The starting design is a nanobody against an HTH iclR-type domain-containing protein from Sphingopyxis. Everything said here about structure and binding is computed, and none of it has been measured.

Target: MFDPDREKPSADYLLRAMAIMKSMDAGANLISEISYATALPVTTVIRTAAILADDRIIKATLVGSDVELSFIRRGLPLQP

Starting nanobody: QVQLVETGGGLVQPGGSLKLSCAASGSIISRYLVGWYRQAPGKQRELVATMITDGAIYSEDSVKGRFTISRDNAKNTVYLQMNSLKPEDTAVYYCNALGTTYPFREYWGQGTQVTVSS

A model of the two together, with the target as the first chain:
């Protein structure tokens, strides 16, 4: 049905991921808030979020009847 | 390739319940973004419910509190429990799976008809 992203799927993913993460940094953490802030459809936010979660960049948590995205925080000691 | 097969649709009276099943083959569905979409005649396909991660379920406002998505990884199957059905829930329901690693492949089932009518 939609093929606007067919030509460069990884580039389109990166742009959407950056927009989502910027909105989270600005305080829009619920999927509905992120969709509004980025002007991306809810389905696009969800699909991109699932990829980010699989890469362990974010986690998704049920909050009431919505889903909150948050960055996965790690103590990052210098490692060899 | 992943194949998705929906079952469980049918005719039901308002206020009734149905449970849709989506059996996956060809890959382990537990590593996919799974969801249910629906399309009523003359309307665009819309998201019904999706499971972003185990425990993080998103549902459209019109079905919140009535529809629940779930997954049985041992059976490689996704479900949609539909309660308190209304005539406006009448649609073809589609199972969807989206790969979360490159190349982000997307799979759809053939759809199952749900009709809510007196």
């Amino acid at each position: 049905m939609f093929d606007p992203d067919r030509e460069k799927p990884s580039a389109d993913y990166l742009l959407r991921a950056m927009a989502i993460m910027k909105s989270m940094d600005a305080g829009a953490n619920l999927i509905s808030e992120i969709s509004y802030a980025t002007a991306l459809p809810v389905t696009t936010v969800i699909r991109t979020a699932a990829i980010l979660a699989d890469d362990r960049i974010i986690k998704a948590t049920l909050v009431g009847s919505d889903v909150e995205l948050s960055f996965i925080r790690r103590g990052l000691p210098l490692q060899p | 390739q992943v194949q998705l097969v929906e079952t469980g649709g049918g005719l039901v009276q308002p206020g009734g319940s149905l449970k849709l099943s989506c059996a996956a083959s060809g890959s382990i569905i537990s590593r996919y973004l799974v969801g249910w979409y629906r399309q009523a005649p003359g309307k665009q396909r819309e998201l019904v419910a999706t499971m972003i991660t185990d425990g993080a379920i998103y549902s459209e406002d019109s079905v919140k509190g009535r529809f629940t998505i779930s997954r049985d990884n041992a059976k490689n199957t996704v479900y949609l429990q539909m309660n308190s059905l209304k005539p406006e829930d009448t649609a073809v329901y589609y199972c969807n799976a989206l790969g979360t690693t490159y190349p982000f492949r997307e799979y759809w089932g053939q759809g199952t008809q749900v009709t809510v009518s007196s």

Numbering runs sequentially along each chain. The binder sits mainly on a target helix bearing Thr43, Ile46, Arg47, Ala50, Ile51 and Asp54. Leu33 in CDR1 lies across the middle, CDR2 reaches toward the neighbouring strands, and CDR3 covers the stretch from Arg47 to Asp54. Each design is compared with the best so far, called the template.

## Design 1: positions 33 and 96

As long as it has phenylalanine in place of Leu33 and proline in place of Asn96, the binder is predicted to badly underperform the template. No dependable complex emerges. Leu33 rests on target Ile46, Arg47 and Ala50, where a ring may be too bulky, while proline could distort the base of CDR3.

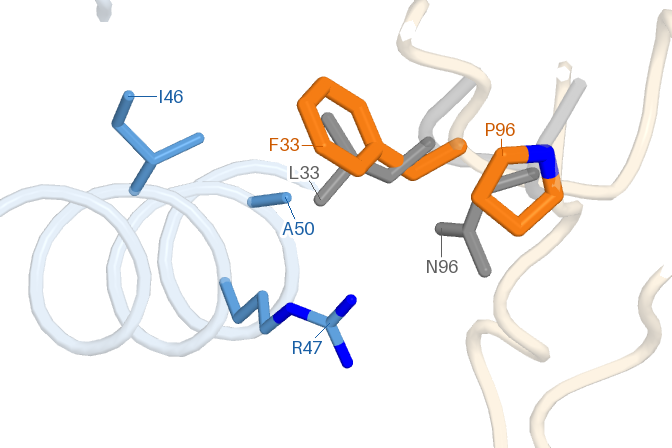
Phe33 and Pro96 overlaid on the template's pose by target Ile46, Arg47 and Ala50, with old side chains gray, new ones orange and target residues blue. Each close-up shows one of several predicted models, with close polar atoms joined by dashes; the text follows the consensus of the predictions, so the two can differ.

## Design 2: positions 34 and 56

With isoleucine in place of Val34 and asparagine in place of Ala56, predicted binding falls sharply. The binder's placement becomes uncertain. Val34 has no lasting target contact, whereas Ala56 touches target Ala60, a nonpolar neighbour that may suit an amide poorly.

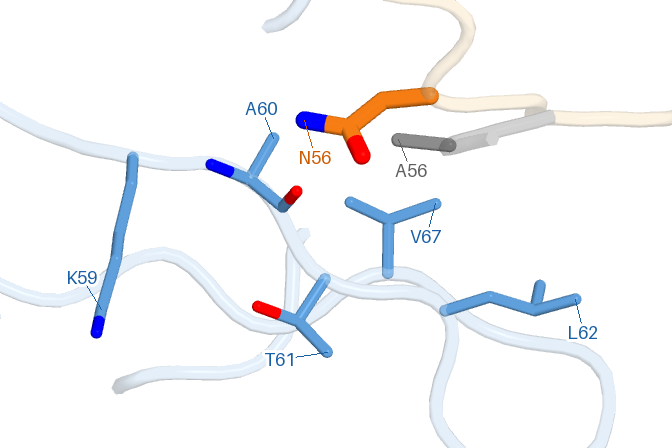
Asn56 overlaid on the template's pose near target Ala60, Leu62 and Val67.

## Design 3: position 106

Aspartate in place of Glu106 is expected to lower affinity. The shorter CDR3 acid keeps the salt bridge to target Arg47, and binder Asn96 even gains a hydrogen bond to that arginine, so the contacts don't explain the drop.

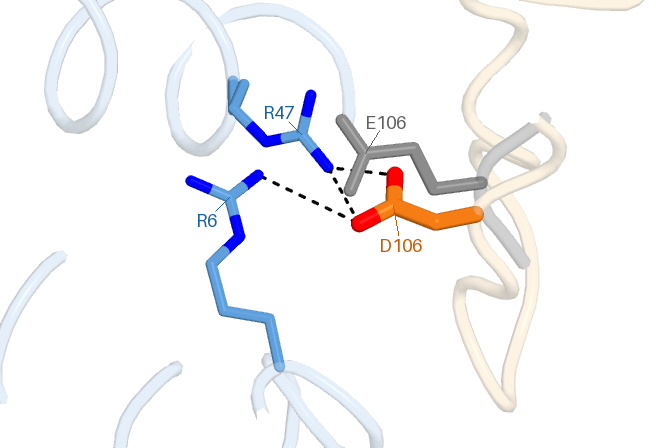
The Glu106-to-aspartate swap with target Arg6 and Arg47.

## Design 4: positions 56, 98 and 102

Next come leucine in place of Ala56, valine in place of Leu98 and arginine in place of Tyr102. Predicted binding is much weaker, with no reliable docking. Valine may fall short of target Arg47, which Leu98 leans on, or leucine may crowd target Ala60. Tyr102 only grazes the target.

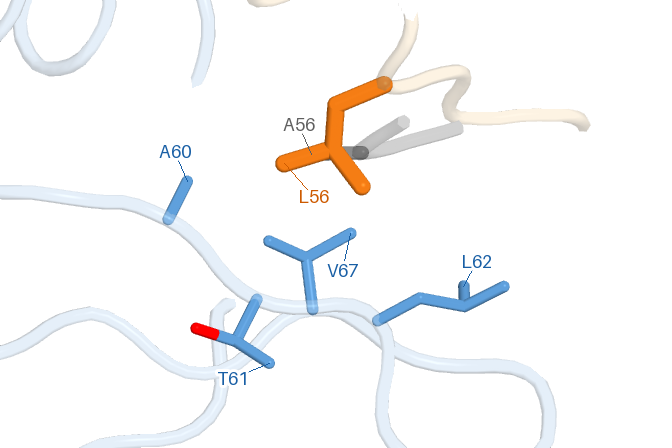
Leu56 beside target Ala60, Leu62 and Val67.

## Design 5: position 50

Were the binder to take tyrosine in place of Thr50, the predicted result would be a large loss of binding. No convincing complex forms. This small CDR2 residue sits against target Ile46, and there is probably no room for an aromatic ring.

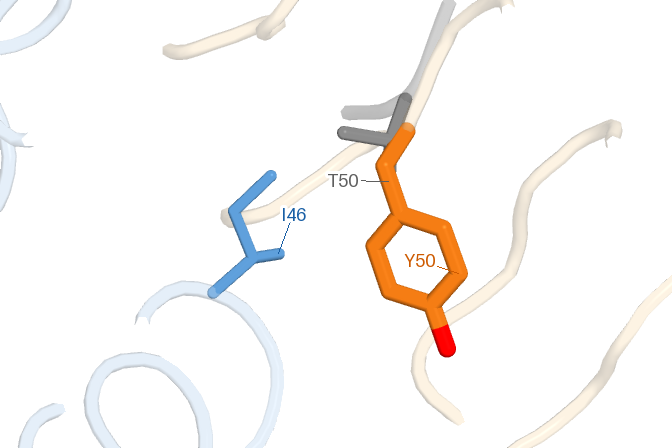
Tyr50 with target Ile46.

## Design 6: positions 57 and 58

Carrying methionine in place of Ile57 and aspartate in place of Tyr58, the binder should trail the template by a wide margin. Its position is left unresolved. Ile57 is peripheral, but Tyr58 covers target Ile31, Val42, Ile46 and Val67. Putting a charge on that hydrophobic patch is the likelier problem.

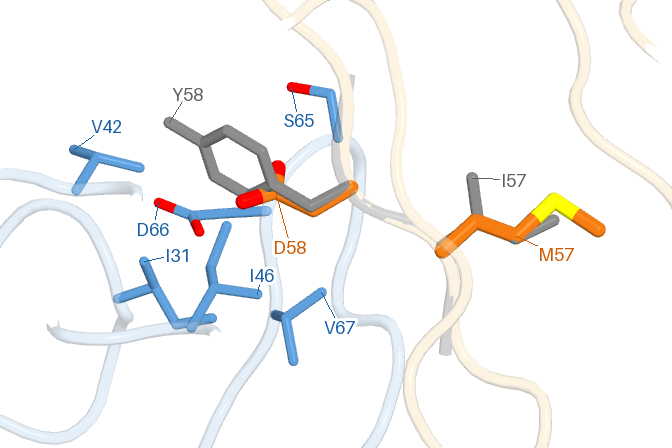
Met57 and Asp58 overlaid on the template's pose near target Ile31, Val42, Ile46 and Val67.

## Design 7: positions 31 and 98

With histidine in place of Arg31 and tyrosine in place of Leu98, predicted binding rises. Tyr98 lies against target Arg47 as leucine did, and its ring may suit the flat, charged end of the arginine better. His31 gives up a faint contact with target Asp54.

Elsewhere, binder Tyr37 trades its hydrogen bond to target Arg47 for contact with target Thr43, and binder Thr100 loses its hydrogen bond to Asp54. Neither swap can be credited separately, and both enter the template.

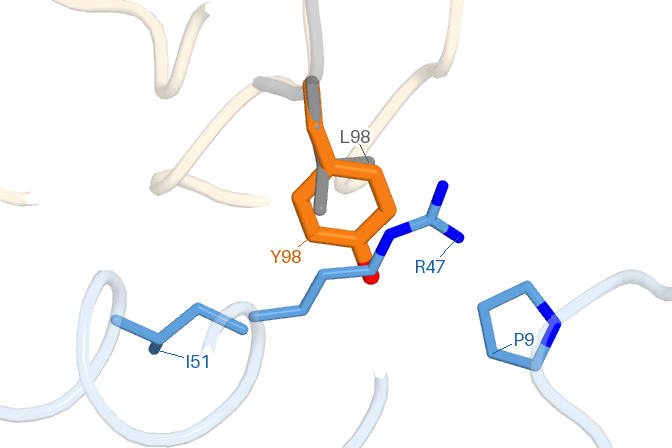
Tyr98 with target Pro9, Arg47 and Ile51.

## Design 8: positions 52, 101 and 106

Valine in place of Ile52, methionine in place of Thr101 and lysine in place of Glu106 are together expected to lower affinity greatly. No trustworthy arrangement is found. Lysine puts a positive charge where an acid pairs with target Arg47, a plausible cause. Valine also trims the side chain touching target Ile46 and Val67, while Thr101 contributes little contact.

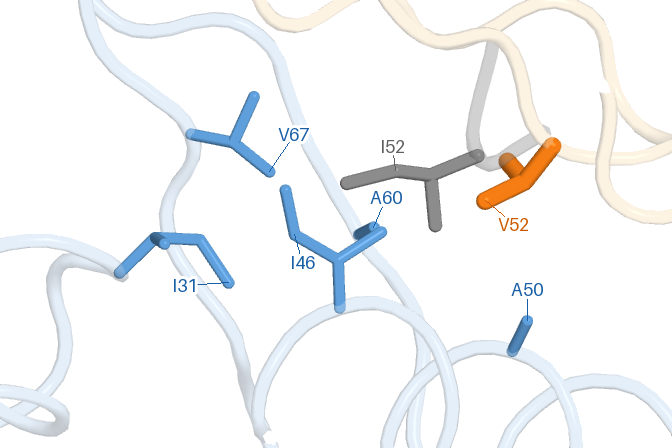
Val52 overlaid on the template's pose near target Ile46, Ala50 and Val67.

## Design 9: positions 98 and 100

This design has aspartate in place of Tyr98 and asparagine in place of Thr100. It is predicted to bind far more weakly and has no settled position. An acid near target Arg47 sounds attractive, but it removes the ring lying there. Asparagine may also fit poorly against the target's nonpolar Ala50 and Ile51.

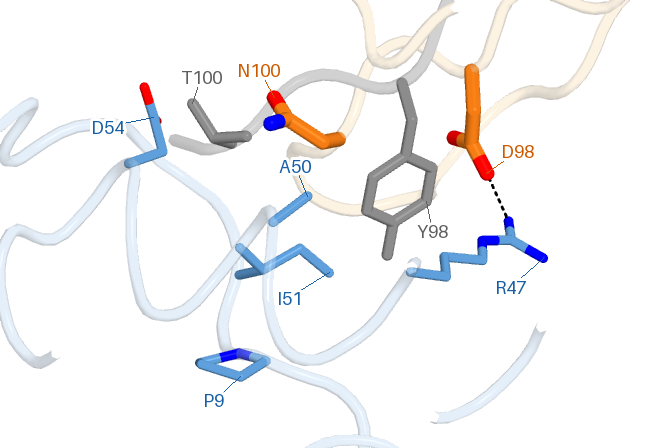
Asp98 and Asn100 near target Arg47, Ala50, Ile51 and Asp54.

## Design 10: positions 33 and 57

Asparagine in place of Leu33, with tyrosine in place of Ile57, would bring a large predicted loss. The complex is no longer well defined. Asparagine is near leucine's size but polar, probably a poor match for target Ile46 and Ala50. The new ring at the interface edge could also contribute.

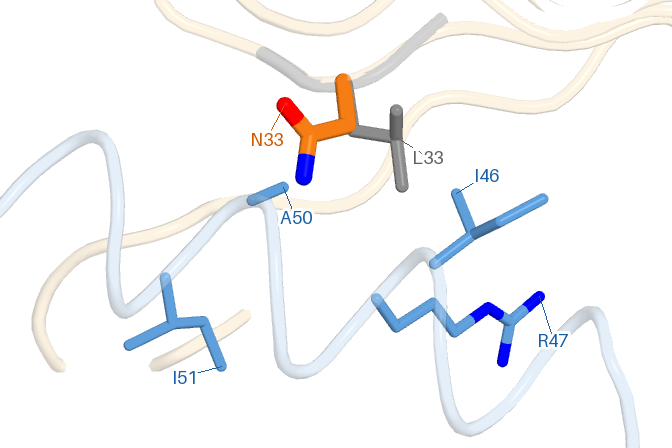
Asn33 overlaid on the template's pose by target Ile46, Arg47 and Ala50.

## Design 11: position 100

As long as leucine in place of Thr100 is included, the binder is predicted to outbind the template. Leucine meets the same target residues, Ala50, Ile51 and Asp54, and probably fills that largely nonpolar spot more snugly. Binder His31 now rests on Asp54 and hydrogen-bonds to it, and binder Tyr37 switches from target Thr43 back to its bond with Arg47. Leu100 joins the template.

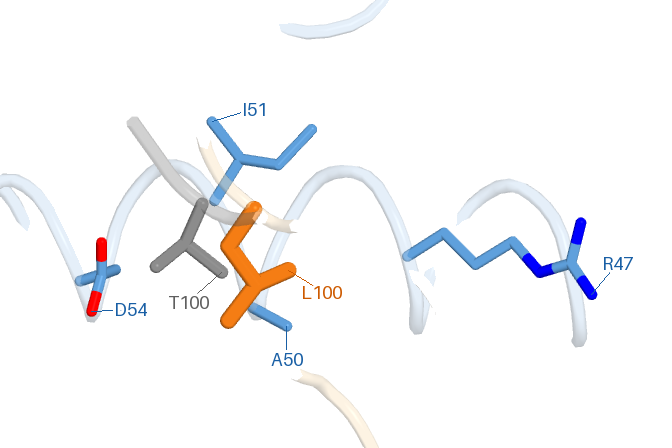
Leu100 against target Ala50, Ile51 and Asp54.

## Design 12: position 100

With methionine in place of Leu100, predicted binding falls steeply. Methionine still reaches target Ala50, Ile51 and Asp54, but the binder shifts and its His31 loses hold of Asp54. Hydrophobicity alone seems insufficient here, and leucine's branched shape may matter.

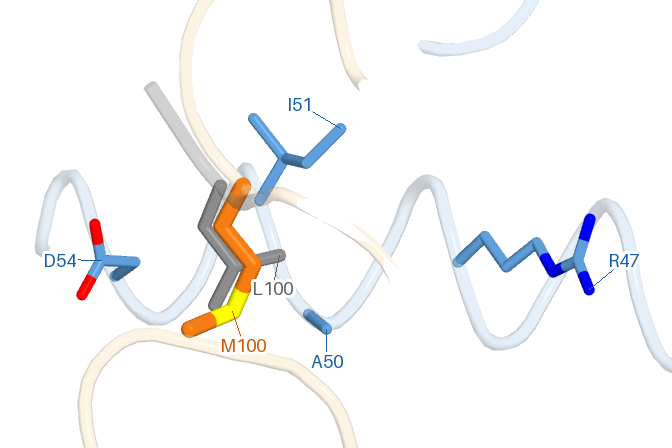
Met100 with target Ala50, Ile51 and Asp54.

## Design 13: positions 33 and 56

Glycine in place of Leu33 and serine in place of Ala56 are expected to cut affinity severely. Docking becomes unreliable. Glycine removes the whole side chain covering target Ile46, Arg47 and Ala50, which likely matters more than the added hydroxyl beside target Ala60.

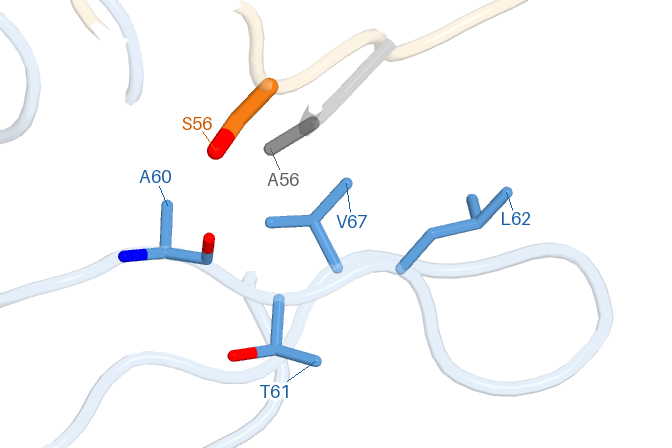
Ser56 overlaid on the template's pose near target Ala60, Leu62 and Val67.

## Design 14: position 96

Here the only swap is glutamine in place of Asn96. Predicted binding is much weaker, and no clear binding mode remains. Asn96 just brushes target Arg47, so lost contact hardly explains this. The base of CDR3 may simply tolerate little change in shape.

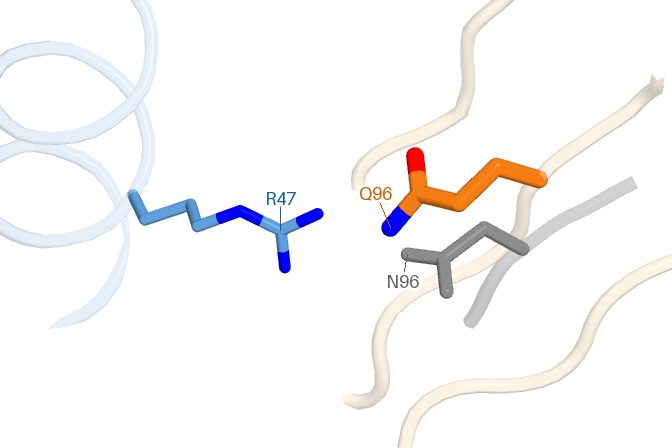
Gln96 with target Arg47.

## Design 15: positions 58, 98 and 100

Were the binder to take leucine in place of Tyr58, aspartate in place of Tyr98 and alanine in place of Leu100, predicted binding would drop heavily. No credible complex results. Each swap shrinks a contacting side chain, respectively over the target's Ile46 patch, Arg47 and Ile51, so the blame can't be apportioned.

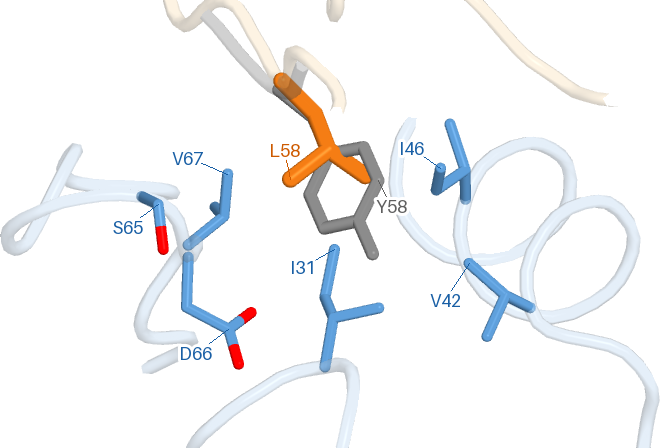
Leu58 near target Ile31, Val42, Ile46 and Val67.

## Design 16: positions 100 and 104

With methionine in place of both Leu100 and Phe104, the binder should fall far behind the template. Met100 and binder His31 both lose touch with target Asp54. Met104 keeps target Ile51 but misses target Tyr13, which the phenylalanine reaches. Since Met100 alone is already costly, the effect of Met104 is unclear.

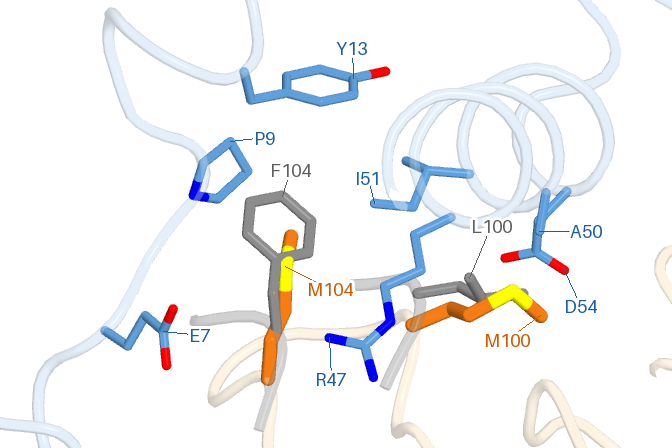
Met100 and Met104 near target Tyr13, Ile51 and Asp54.

## Design 17: positions 33, 57 and 104

With aspartate in place of Leu33, valine in place of Ile57 and tyrosine in place of Phe104, predicted binding falls a long way. The binder finds no definite seat. Burying a charge against target Ile46 and Ala50 is the main suspect, though the new hydroxyl near target Tyr13 and Ile51 isn't cleared.

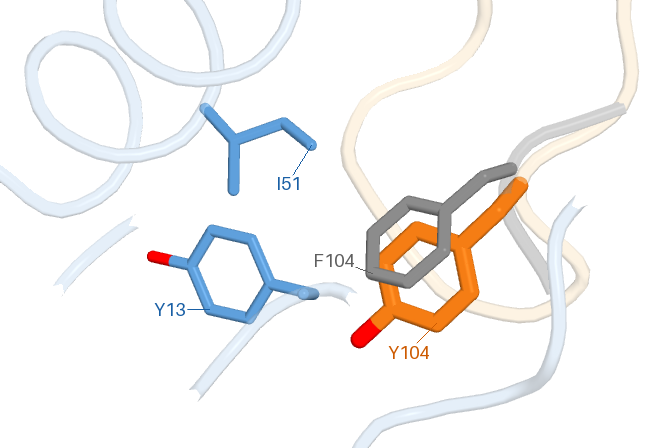
Tyr104 overlaid on the template's pose by target Tyr13 and Ile51.

## Design 18: positions 56, 101 and 106

Valine in place of Ala56, arginine in place of Thr101 and aspartate in place of Glu106 are together expected to raise affinity. Val56 extends the contact from target Ala60 to Leu62 and Val67. Arg101 only skims target Asp54, as threonine did. Asp106 keeps the salt bridge to target Arg47, while binder Tyr37 loses its hydrogen bond there.

The wider hydrophobic contact is a reasonable explanation, especially as Asp106 alone hurts the starting design, but valine is never tested by itself. All three swaps enter the template.

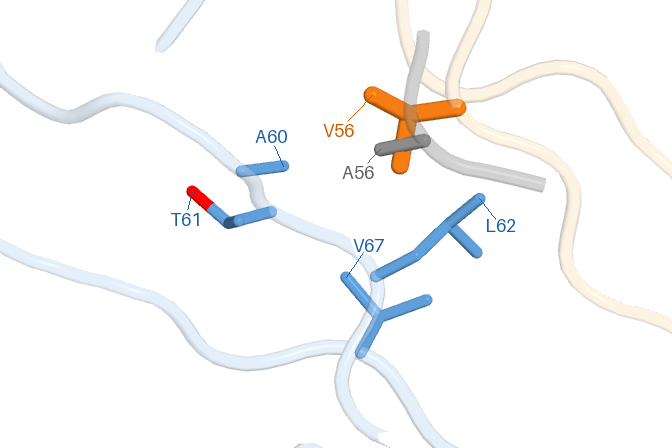
Val56 against target Ala60, Leu62 and Val67.

## Design 19: positions 57 and 98

This design has aspartate in place of Ile57 and lysine in place of Tyr98. It is predicted to bind much more weakly. Asp57 stays marginal, but Lys98 loses target Ile51 and brings a positive charge close to target Arg47, probably repelling it. Binder His31 and Asn96 lose their hydrogen bonds to target Asp54 and Arg47. A new salt bridge from binder Arg101 to target Asp55 and a backbone hydrogen bond from binder Phe104 to Arg47 evidently don't compensate.

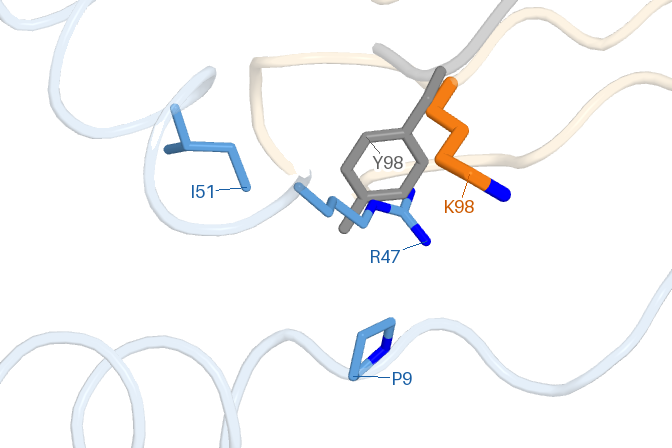
Lys98 with target Pro9, Arg47 and Ile51.

## What the target wants

The best design is design 18, predicted to bind far better than the start through a confidently modelled interface. It carries His31, Val56, Tyr98, Leu100, Arg101 and Asp106.

Final nanobody: QVQLVETGGGLVQPGGSLKLSCAASGSIISHYLVGWYRQAPGKQRELVATMITDGVIYSEDSVKGRFTISRDNAKNTVYLQMNSLKPEDTAVYYCNAYGLRYPFRDYWGQGTQVTVSS

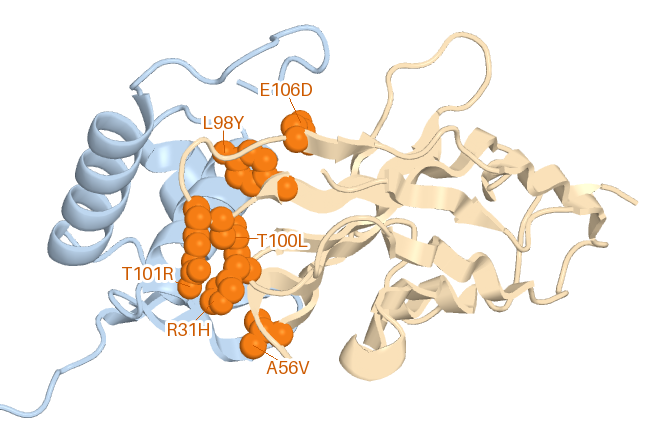
The final complex, with the target pale blue, the binder pale orange and the changed side chains as orange spheres.

The predictions favor hydrophobic cover over target Ile46, Ala50 and Val67, supplied by binder Leu33, Ile52 and Tyr58, with a small residue at 50 and valine at 56 reaching along the strands. Around target Ile51 they favor leucine at 100 and retaining Phe104, with His31 bonding to nearby Asp54. Target Arg47 is best served by tyrosine at 98, asparagine at 96 and an acid at 106.

The clearest things to avoid, each tested alone, are tyrosine at 50, glutamine at 96 and methionine at 100. Combined swaps also argue, less directly, against polar or charged residues at 33 and 58, aspartate at 98, and lysine facing target Arg47.